Recognition of a DUF4177 domain-containing protein by a helical minibinder

The target was a DUF4177 domain-containing protein from Chloroflexota, and the sequence used may represent one domain of it.

Target sequence: MARQELELAKDLINEKQYDKARMLLMKVKEDPTAQKWLEKLDELSPVKVEKATTDERSDGDSSAWQYAALEVKRAYGIQYKVNGESKQDWKDQPIYYALNQLGRDGWEMISMESINEFSVYILKRPGAAAVKKIDVWDQ

The site centred on a set of strands, where the target's Tyr67, Ile110, Ile115, Phe118 and Ile122 offered nonpolar surface beside the acidic Glu71 and Glu113. The binder had 65 residues in three helices and met these strands with its second and third helices.

Starting binder: QSRSEARREAKRYIVETFKDHPQLLAIAKIFFARIAERNDDGNLTDEDAERVRAFVLKLARAARQ

The two are predicted to dock like this:
């Protein structure tokens, strides 16, 4: 199924990363939706015209940005974790308090997702990725 | 699809999507853990797997802004 590739390609197109979107769509070019989007890309960013002067956001993105997660659980009060670590000092504070604390360290909230009583806020700040640790999942 | 297969496929989507960015991979792992903890065996229903895939795409969208 090409569904995941199509959804990610849609995001890349919305972010004006046309070269990356084209590469991804070419992997699933048999899909009729992918064909329609490739035609649209030719209108928005003709292949003949090189993108030398139009920079993609991907230049330095993976090394120029740091990301973190703020977890919020709403059950008899409000509990917080940052990158999996509990923030007991923030217990029962409103979400704006937690976001302001993180904002002092340069973090901006860019998205959030909720699962019943849990919410995960995704945060971003400028800077090279700090220490690269690759967590190994338990099987 | 079995629940253990759904878990493995969700993990594969996370890794394939964020293999080049360890911090985003870590965030997706946190969300996966919160979804999987809803089940006694740590596996995923089909609905859980769909939610993980949706989160992976949403995270990728947000990170590319």
């Amino acid at each position: 199924m090409a569904r995941q590739e199509l959804e990610l390609a849609k995001d890349l197109i919305n972010e004006k990363q046309y070269d990356k979107a084209r590469m991804l769509l070419m992997k699933v070019k048999e899909d009729p939706t992918a064909q329609k989007w490739l035609e649209k890309l030719d209108e928005l960013s003709p292949v003949k015209v090189e993108k030398a002067t139009t920079d993609e956001r991907s230049d330095g993105d993976s090394s120029a940005w740091q990301y973190a997660a703020l977890e919020v659980k709403r059950a008899y009060g409000i509990q917080y974790k940052v990158n999996g670590e509990s923030k007991q000092d923030w217990k029962d504070q409103p979400i704006y308090y937690a976001l302001n604390q993180l904002g002092r360290d340069g973090w901006e909230m860019i998205s959030m997702e909720s699962i019943n009583e849990f919410s995960v806020y995704i945060l971003k700040r400028p800077g090279a990725a700090a220490v690269k640790k690759i967590d190994v999942w338990d099987q | 699809q079995s629940r253990s297969e759904a878990r493995r496929e969700a993990k594969r989507y996370i890794v394939e999507t964020f293999k080049d960015h360890p911090q985003l991979l870590a965030i997706a792992k946190i969300f996966f853990a919160r979804i999987a903890e809803r089940n006694d065996d740590g596996n995923l229903t089909d609905e859980d797997a769909e939610r993980v895939r949706a989160f992976v795409l949403k995270l990728a969208r947000a990170a590319r802004q």

Nothing here was measured: the structures were computed, and every binding outcome was inferred from them. Each variant was made from the best design so far, called the baseline, and compared with it.

Variant 1. With Arg34Lys and Arg64Lys in place, the target was predicted to be engaged about as well as by the baseline. In the second helix, Arg34 had formed a salt bridge with the target's Glu71, but also lay near the like-charged target Lys81. Lysine kept only the packing against target Phe118, so the loss of an attraction may have been offset by relief of a repulsion. In the third helix, Lys64 gave up the contact with target Leu12. The edits were not kept.

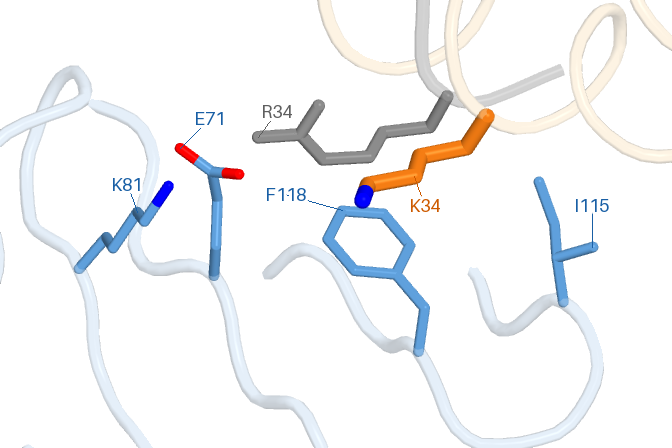
Arg34Lys, with the old side chain in gray, the new one in orange and the target's Glu71, Lys81, Ile115 and Phe118 in blue. The close-ups each come from a single predicted structure, whose polar contacts are dashed; a bond that most other predictions lack is treated as absent in the text.

Variant 2. Following Lys29Glu and Ala63Arg, the complex showed essentially unchanged predicted binding. Glu29, in the second helix, lost the lysine's hydrogen bond to the backbone of target Asp135 and its packing on target Trp137. Near the binder's C terminus, Ala63 had packed against target Tyr67 and made a backbone hydrogen bond to it, whereas arginine only grazed it. New hydrogen bonds from binder Lys58 and Ala62 to target Ser111 and Lys124, respectively, may have compensated. The starting design remained the baseline.

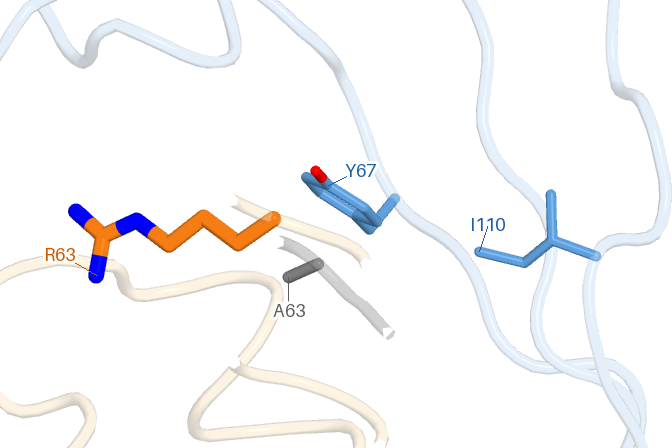
Ala63Arg beside the target's Tyr67 and Ile110.

Variant 3. Owing to Ile35Phe and Arg61Lys, the modelled complex weakened. Phe35, in the second helix, still rested on target Ile115, but Lys61, in the third, did not preserve the arginine's salt bridge with target Asp11, and the binder shifted. Either the bulkier ring or the lost charge pair could have been responsible. Neither edit was retained.

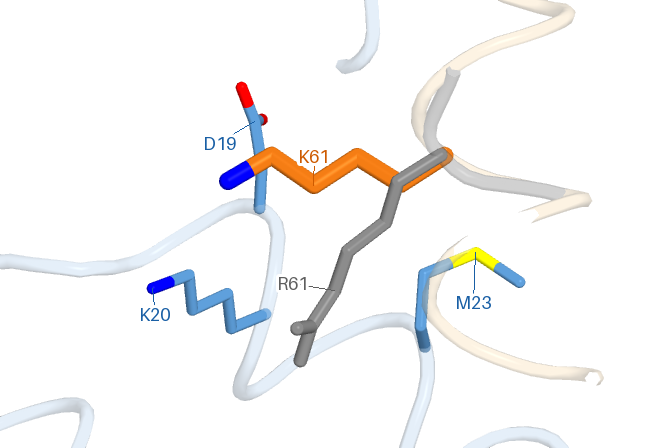
Arg61Lys, with the old binder laid onto the new pose, near the target's Asp19, Lys20 and Met23.

Variant 4. With Leu24Tyr and Lys58Leu in place, predicted engagement was far worse than the baseline's, and no reliable arrangement of the complex emerged. Binder Leu24 had packed against target Tyr67, while Lys58 had paired with target Glu113 and hydrogen-bonded to the backbone of target Met112. Leucine can make neither polar interaction, and tyrosine may have crowded position 24. Both edits were discarded.

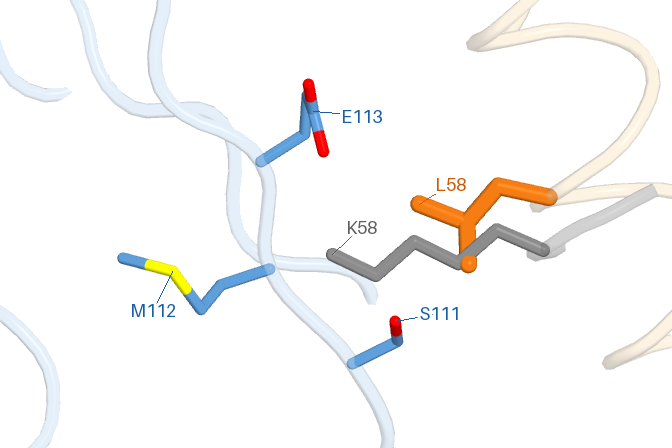
Lys58Leu beside the target's Ser111, Met112 and Glu113.

Variant 5. Following His21Arg and Ala26Leu, the complex showed improved predicted binding. Ala26, in the second helix, had made no lasting contact, but leucine reached the target's loop residues Pro46, Val47, Lys48 and Asn83. The binder settled into a new position, in which its Arg7 and Lys11 formed salt bridges with target Glu43 and its Lys29 met target Pro46, although its Ala62 drew away from target Ile110. Arg21, in a binder loop, touched the target as lightly as histidine had. The added nonpolar packing was therefore the likelier cause, though it was not tested alone. This variant became the baseline.

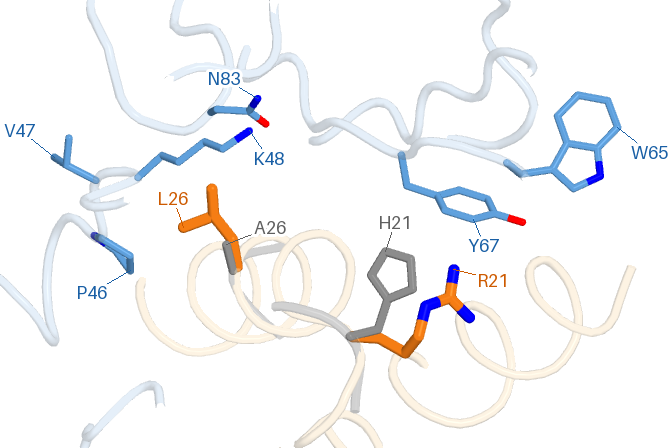
Ala26Leu and His21Arg, with the old binder laid onto the new pose, and the target's Pro46, Val47, Lys48, Trp65, Tyr67 and Asn83.

Variant 6. Owing to Leu26Phe and Ile27Trp, the complex was predicted to weaken greatly, and no dependable binding position was found. Binder Leu26 had fitted against the target's loops, and its neighbour Ile27 against target Tyr67, Ala68, Ala69 and Ile122. Two large, rigid rings probably demanded more room than these adjoining surfaces allowed. The baseline stood.

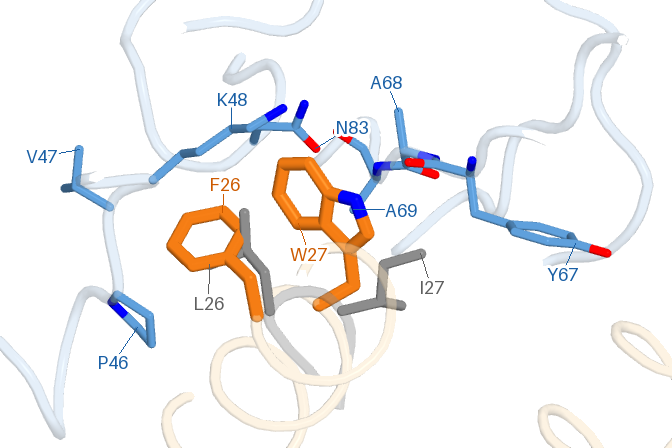
Ile27Trp and Leu26Phe, with the variant laid onto the earlier pose, among target residues including Pro46, Val47, Tyr67 and Ala69.

Variant 7. With Arg7His and Arg21Tyr in place, the target was engaged less well in the prediction. Histidine, shorter than arginine and mostly uncharged, lost the first helix's salt bridge from position 7 to target Glu43. Tyr21 gave up faint contacts with target Trp65 and Tyr67, and binder Leu26 slipped off target Lys48. The missing salt bridge was the most evident explanation. The edits were dropped.

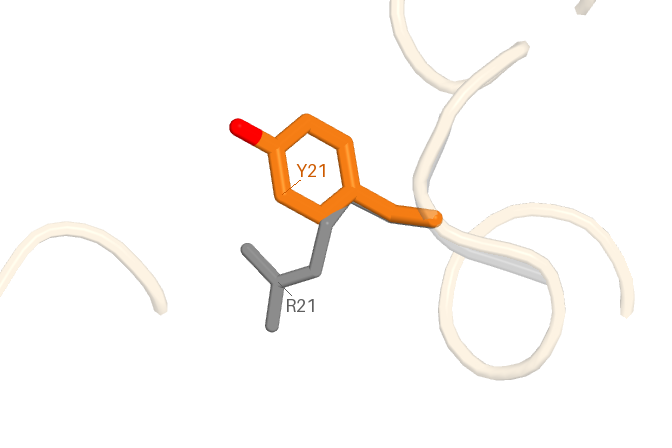
Arg21Tyr, with the old binder laid onto the new pose and no target residue near enough to be drawn.

Variant 8. Following Gln23Leu and Lys29Arg, predicted binding was severely impaired, and the binder could not be placed with confidence. At the start of the second helix, Gln23 had packed against target Gln66 and Tyr67 and hydrogen-bonded to the latter's backbone, which a leucine side chain cannot do. Lys29 had rested on target Pro46 and Trp137. Because arginine preserved that charge, the lost amide was the stronger suspect, though not a proven one. Neither edit was carried forward.

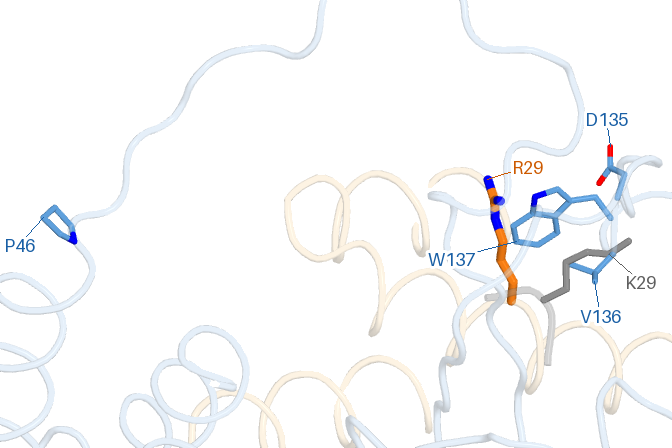
Lys29Arg beside the target's Pro46, Asp135, Val136 and Trp137.

Variant 9. Owing to Leu26Gly and Ala33Asp, the computed complex weakened. Glycine removed the side chain that had covered the target's loops, and it also tends to loosen a helix. Binder Ala33 had packed against target Leu44 and Pro46, a nonpolar patch ill suited to aspartate, which made no steady contact. The binder moved, and its salt bridges to target Glu43 disappeared, suggesting that they depended on this nearby packing. The baseline was unchanged.

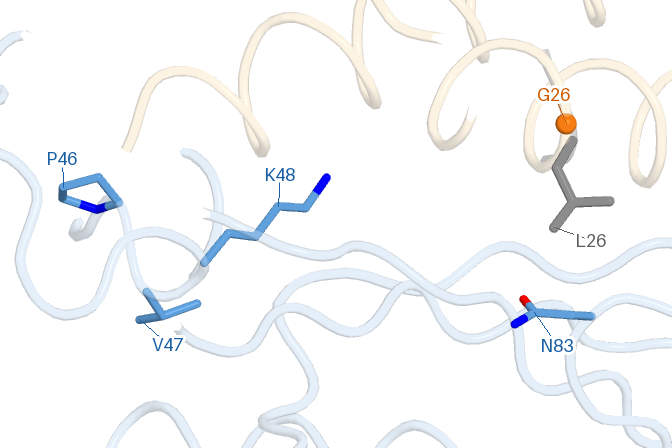
Leu26Gly beside the target's Pro46, Val47, Lys48 and Asn83.

Variant 10. With Val15Lys and Ala62Leu in place, the target was predicted to be engaged better than by the baseline. Ala62, in the third helix, had only brushed target Tyr67, Ile110 and Lys124, whereas leucine packed against Ile110. Position 15, in the first helix, made no steady contact with either side chain, so the new aliphatic pairing probably mattered more, although an indirect effect of the lysine remained possible. The binder shifted and shed packing against target Trp137, which thus appeared dispensable. Both edits entered the baseline.

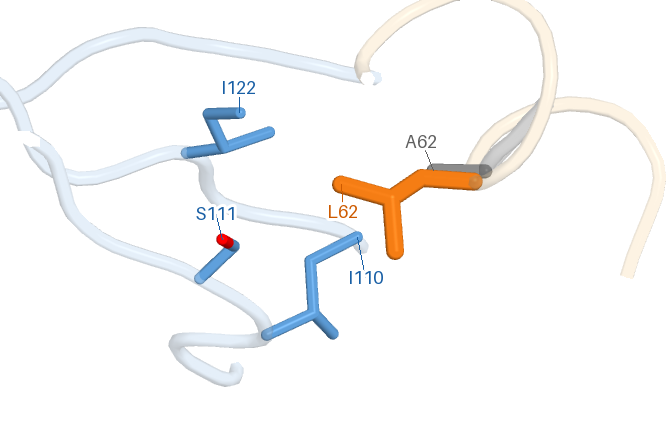
Ala62Leu beside the target's Ile110, Ser111 and Ile122.

Variant 11. Following Arg51Asn and Leu59Thr, both in the third helix, the complex showed impaired predicted binding. Arg51 had formed a salt bridge with target Glu113 and a hydrogen bond to the backbone of target Ser114, and the short, neutral asparagine made neither. Thr59 still met target Ile122, though threonine offers less nonpolar surface than leucine. Either change may have contributed, and neither was kept.

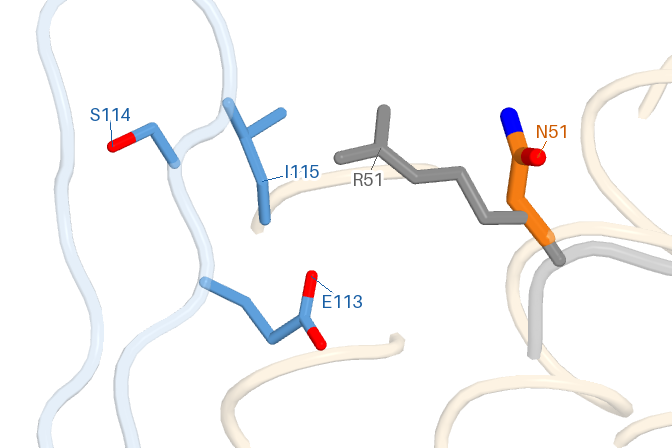
Arg51Asn beside the target's Glu113, Ser114 and Ile115.

Variant 12. Owing to Arg21Asp and Leu26Gly, the modelled complex weakened sharply. Arg21 had lain lightly against the target's acidic loop of Asp59, Gly60 and Asp61, which might be expected to repel aspartate, and Asp21 made no lasting contact. Glycine again abolished the packing at position 26. The binder shifted, and its Ile27 left target Ile122. Both glycine variants had now fared poorly, which supported a role for Leu26, though each carried a second edit. The baseline was retained.

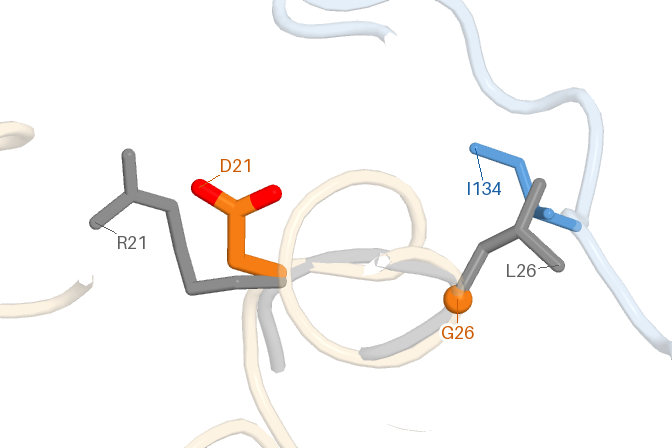
Arg21Asp and Leu26Gly, with the old binder laid onto the new pose, and the target's Ile134.

Variant 13. With Phe32His and Arg34Asn in place, predicted engagement fell far below the baseline's. Asn34 replaced the salt bridge to target Glu71 with a hydrogen bond and lost target Ile115, while keeping target Phe118. Since lysine had been tolerated here without that bridge, length or positive charge may have mattered more than the bridge itself. Position 32 scarcely touched the target before or after, so histidine may instead have disturbed the binder's own packing. The binder shifted, and the contacts alone did not explain so large a decline. The edits were set aside.

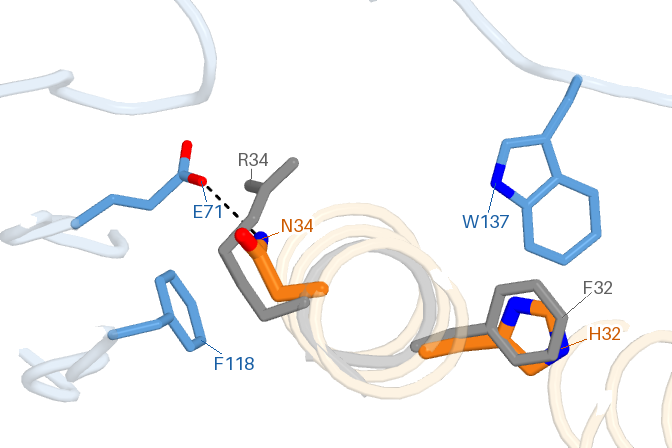
Arg34Asn and Phe32His, with the old binder laid onto the new pose, and the target's Glu71, Phe118 and Trp137.

Variant 14. Following Arg38Tyr and Leu62Trp, the complex showed poorer predicted binding. Tyr38, in the second helix, exchanged packing on target Ile115 for packing on target Asn116 and a hydrogen bond to target Glu117. Trp62 reached target Ser111 as well as Ile110. Along the third helix, however, Arg51 lost its salt bridge to target Glu113, Leu59 left target Ile122, and Ala63 lost its hydrogen bond to target Tyr67. The large indole may have propped this helix away from the strands. Neither edit was adopted.

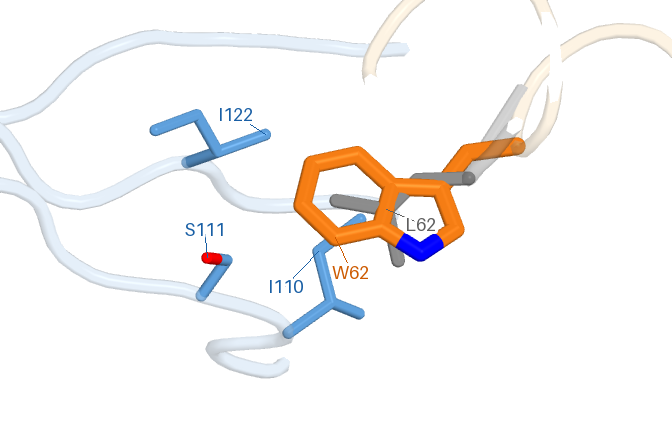
Leu62Trp beside the target's Ile110, Ser111 and Ile122.

Variant 15. Owing to Ile27Phe and Gln65Asn, the complex was predicted to weaken drastically, leaving the binder without a trustworthy placement. The terminal Gln65 had bonded to target Lys124 through its backbone, which asparagine could in principle also do. Ile27 had been seated among target Tyr67, Ala68, Ala69 and Ile122. As in variant 6, an aromatic ring there accompanied loss of a defined complex, suggesting a tight limit on size or shape. The baseline stayed as it was.

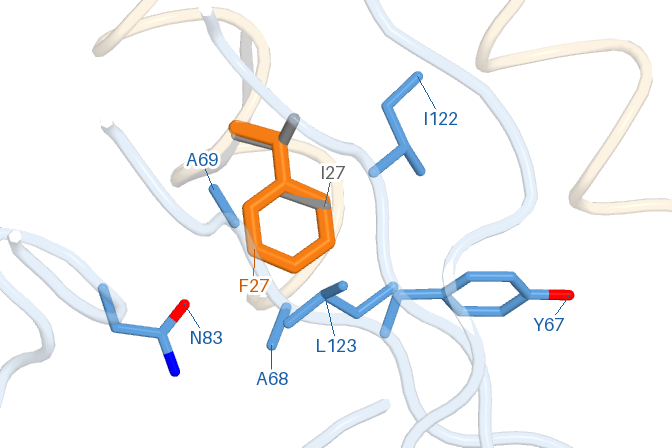
Ile27Phe, with the variant laid onto the earlier pose, among target residues including Tyr67, Ala68, Ala69 and Ile122.

Variant 16. With Asp20Asn and Leu62Trp in place, the target was engaged far less well in the prediction. The binder's loop residue Asp20 had only skimmed target Gly60 and Asp61, and asparagine made no steady contact. Trp62 again covered target Ile110 and Ser111, and binder Leu59 again left target Ile122. The binder also shifted, and its Lys58 lost a hydrogen bond to target Ser111. The recurring loss suggested that tryptophan was too bulky, but did not explain why this decline exceeded that of variant 14. The edits were not kept.

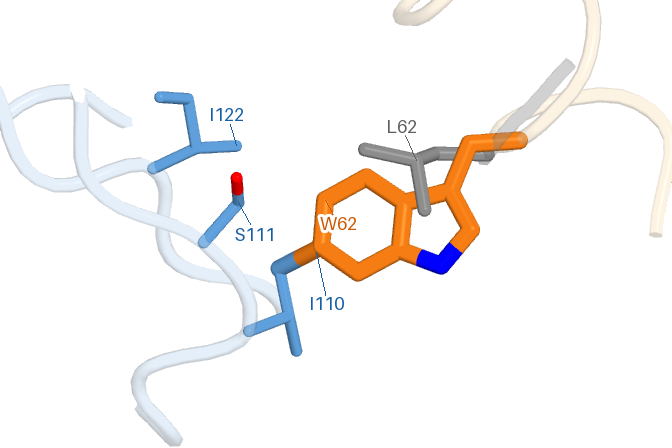
Leu62Trp, with the old binder laid onto the new pose, beside the target's Ile110, Ser111 and Ile122.

The best design was variant 10, which carried Val15Lys, His21Arg, Ala26Leu and Ala62Leu. It was predicted to bind far better than the starting design, through a confidently modelled interface.

Final binder: QSRSEARREAKRYIKETFKDRPQLLLIAKIFFARIAERNDDGNLTDEDAERVRAFVLKLARLARQ

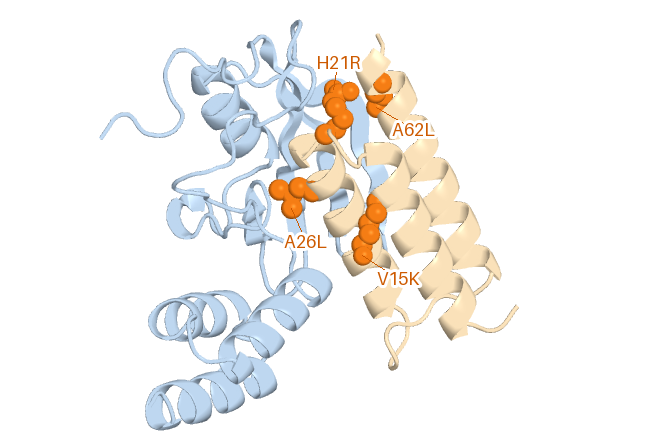
The final complex, with the target in pale blue, the binder in pale orange and the side chains that differ from the start as orange spheres.

For this target, the predictions favored medium-sized aliphatic side chains at the main packing positions: binder Leu26 against the target's Pro46 loop and Asn83, Ile27 against target Tyr67 and Ile122, and Leu62 against target Ile110. Binder Leu24, Phe31, Phe55 and Leu59 completed the packing on the strands, and a small Ala33 lay against target Pro46.

Around this centre, the predictions favored long, positive side chains facing the target's acids, with binder Arg7 and Lys11 at Glu43, Arg51 and Lys58 at Glu113, and Arg34 near Glu71, where lysine was also tolerated in the starting design. They likewise favored keeping binder Gln23 to hydrogen-bond with the backbone of target Tyr67. Although every edit was tested as one of a pair, the predictions argued against aromatic rings at binder position 27, tryptophan at 62, glycine or phenylalanine at 26, aspartate at 21 or 33, and short or neutral replacements for the charged anchors.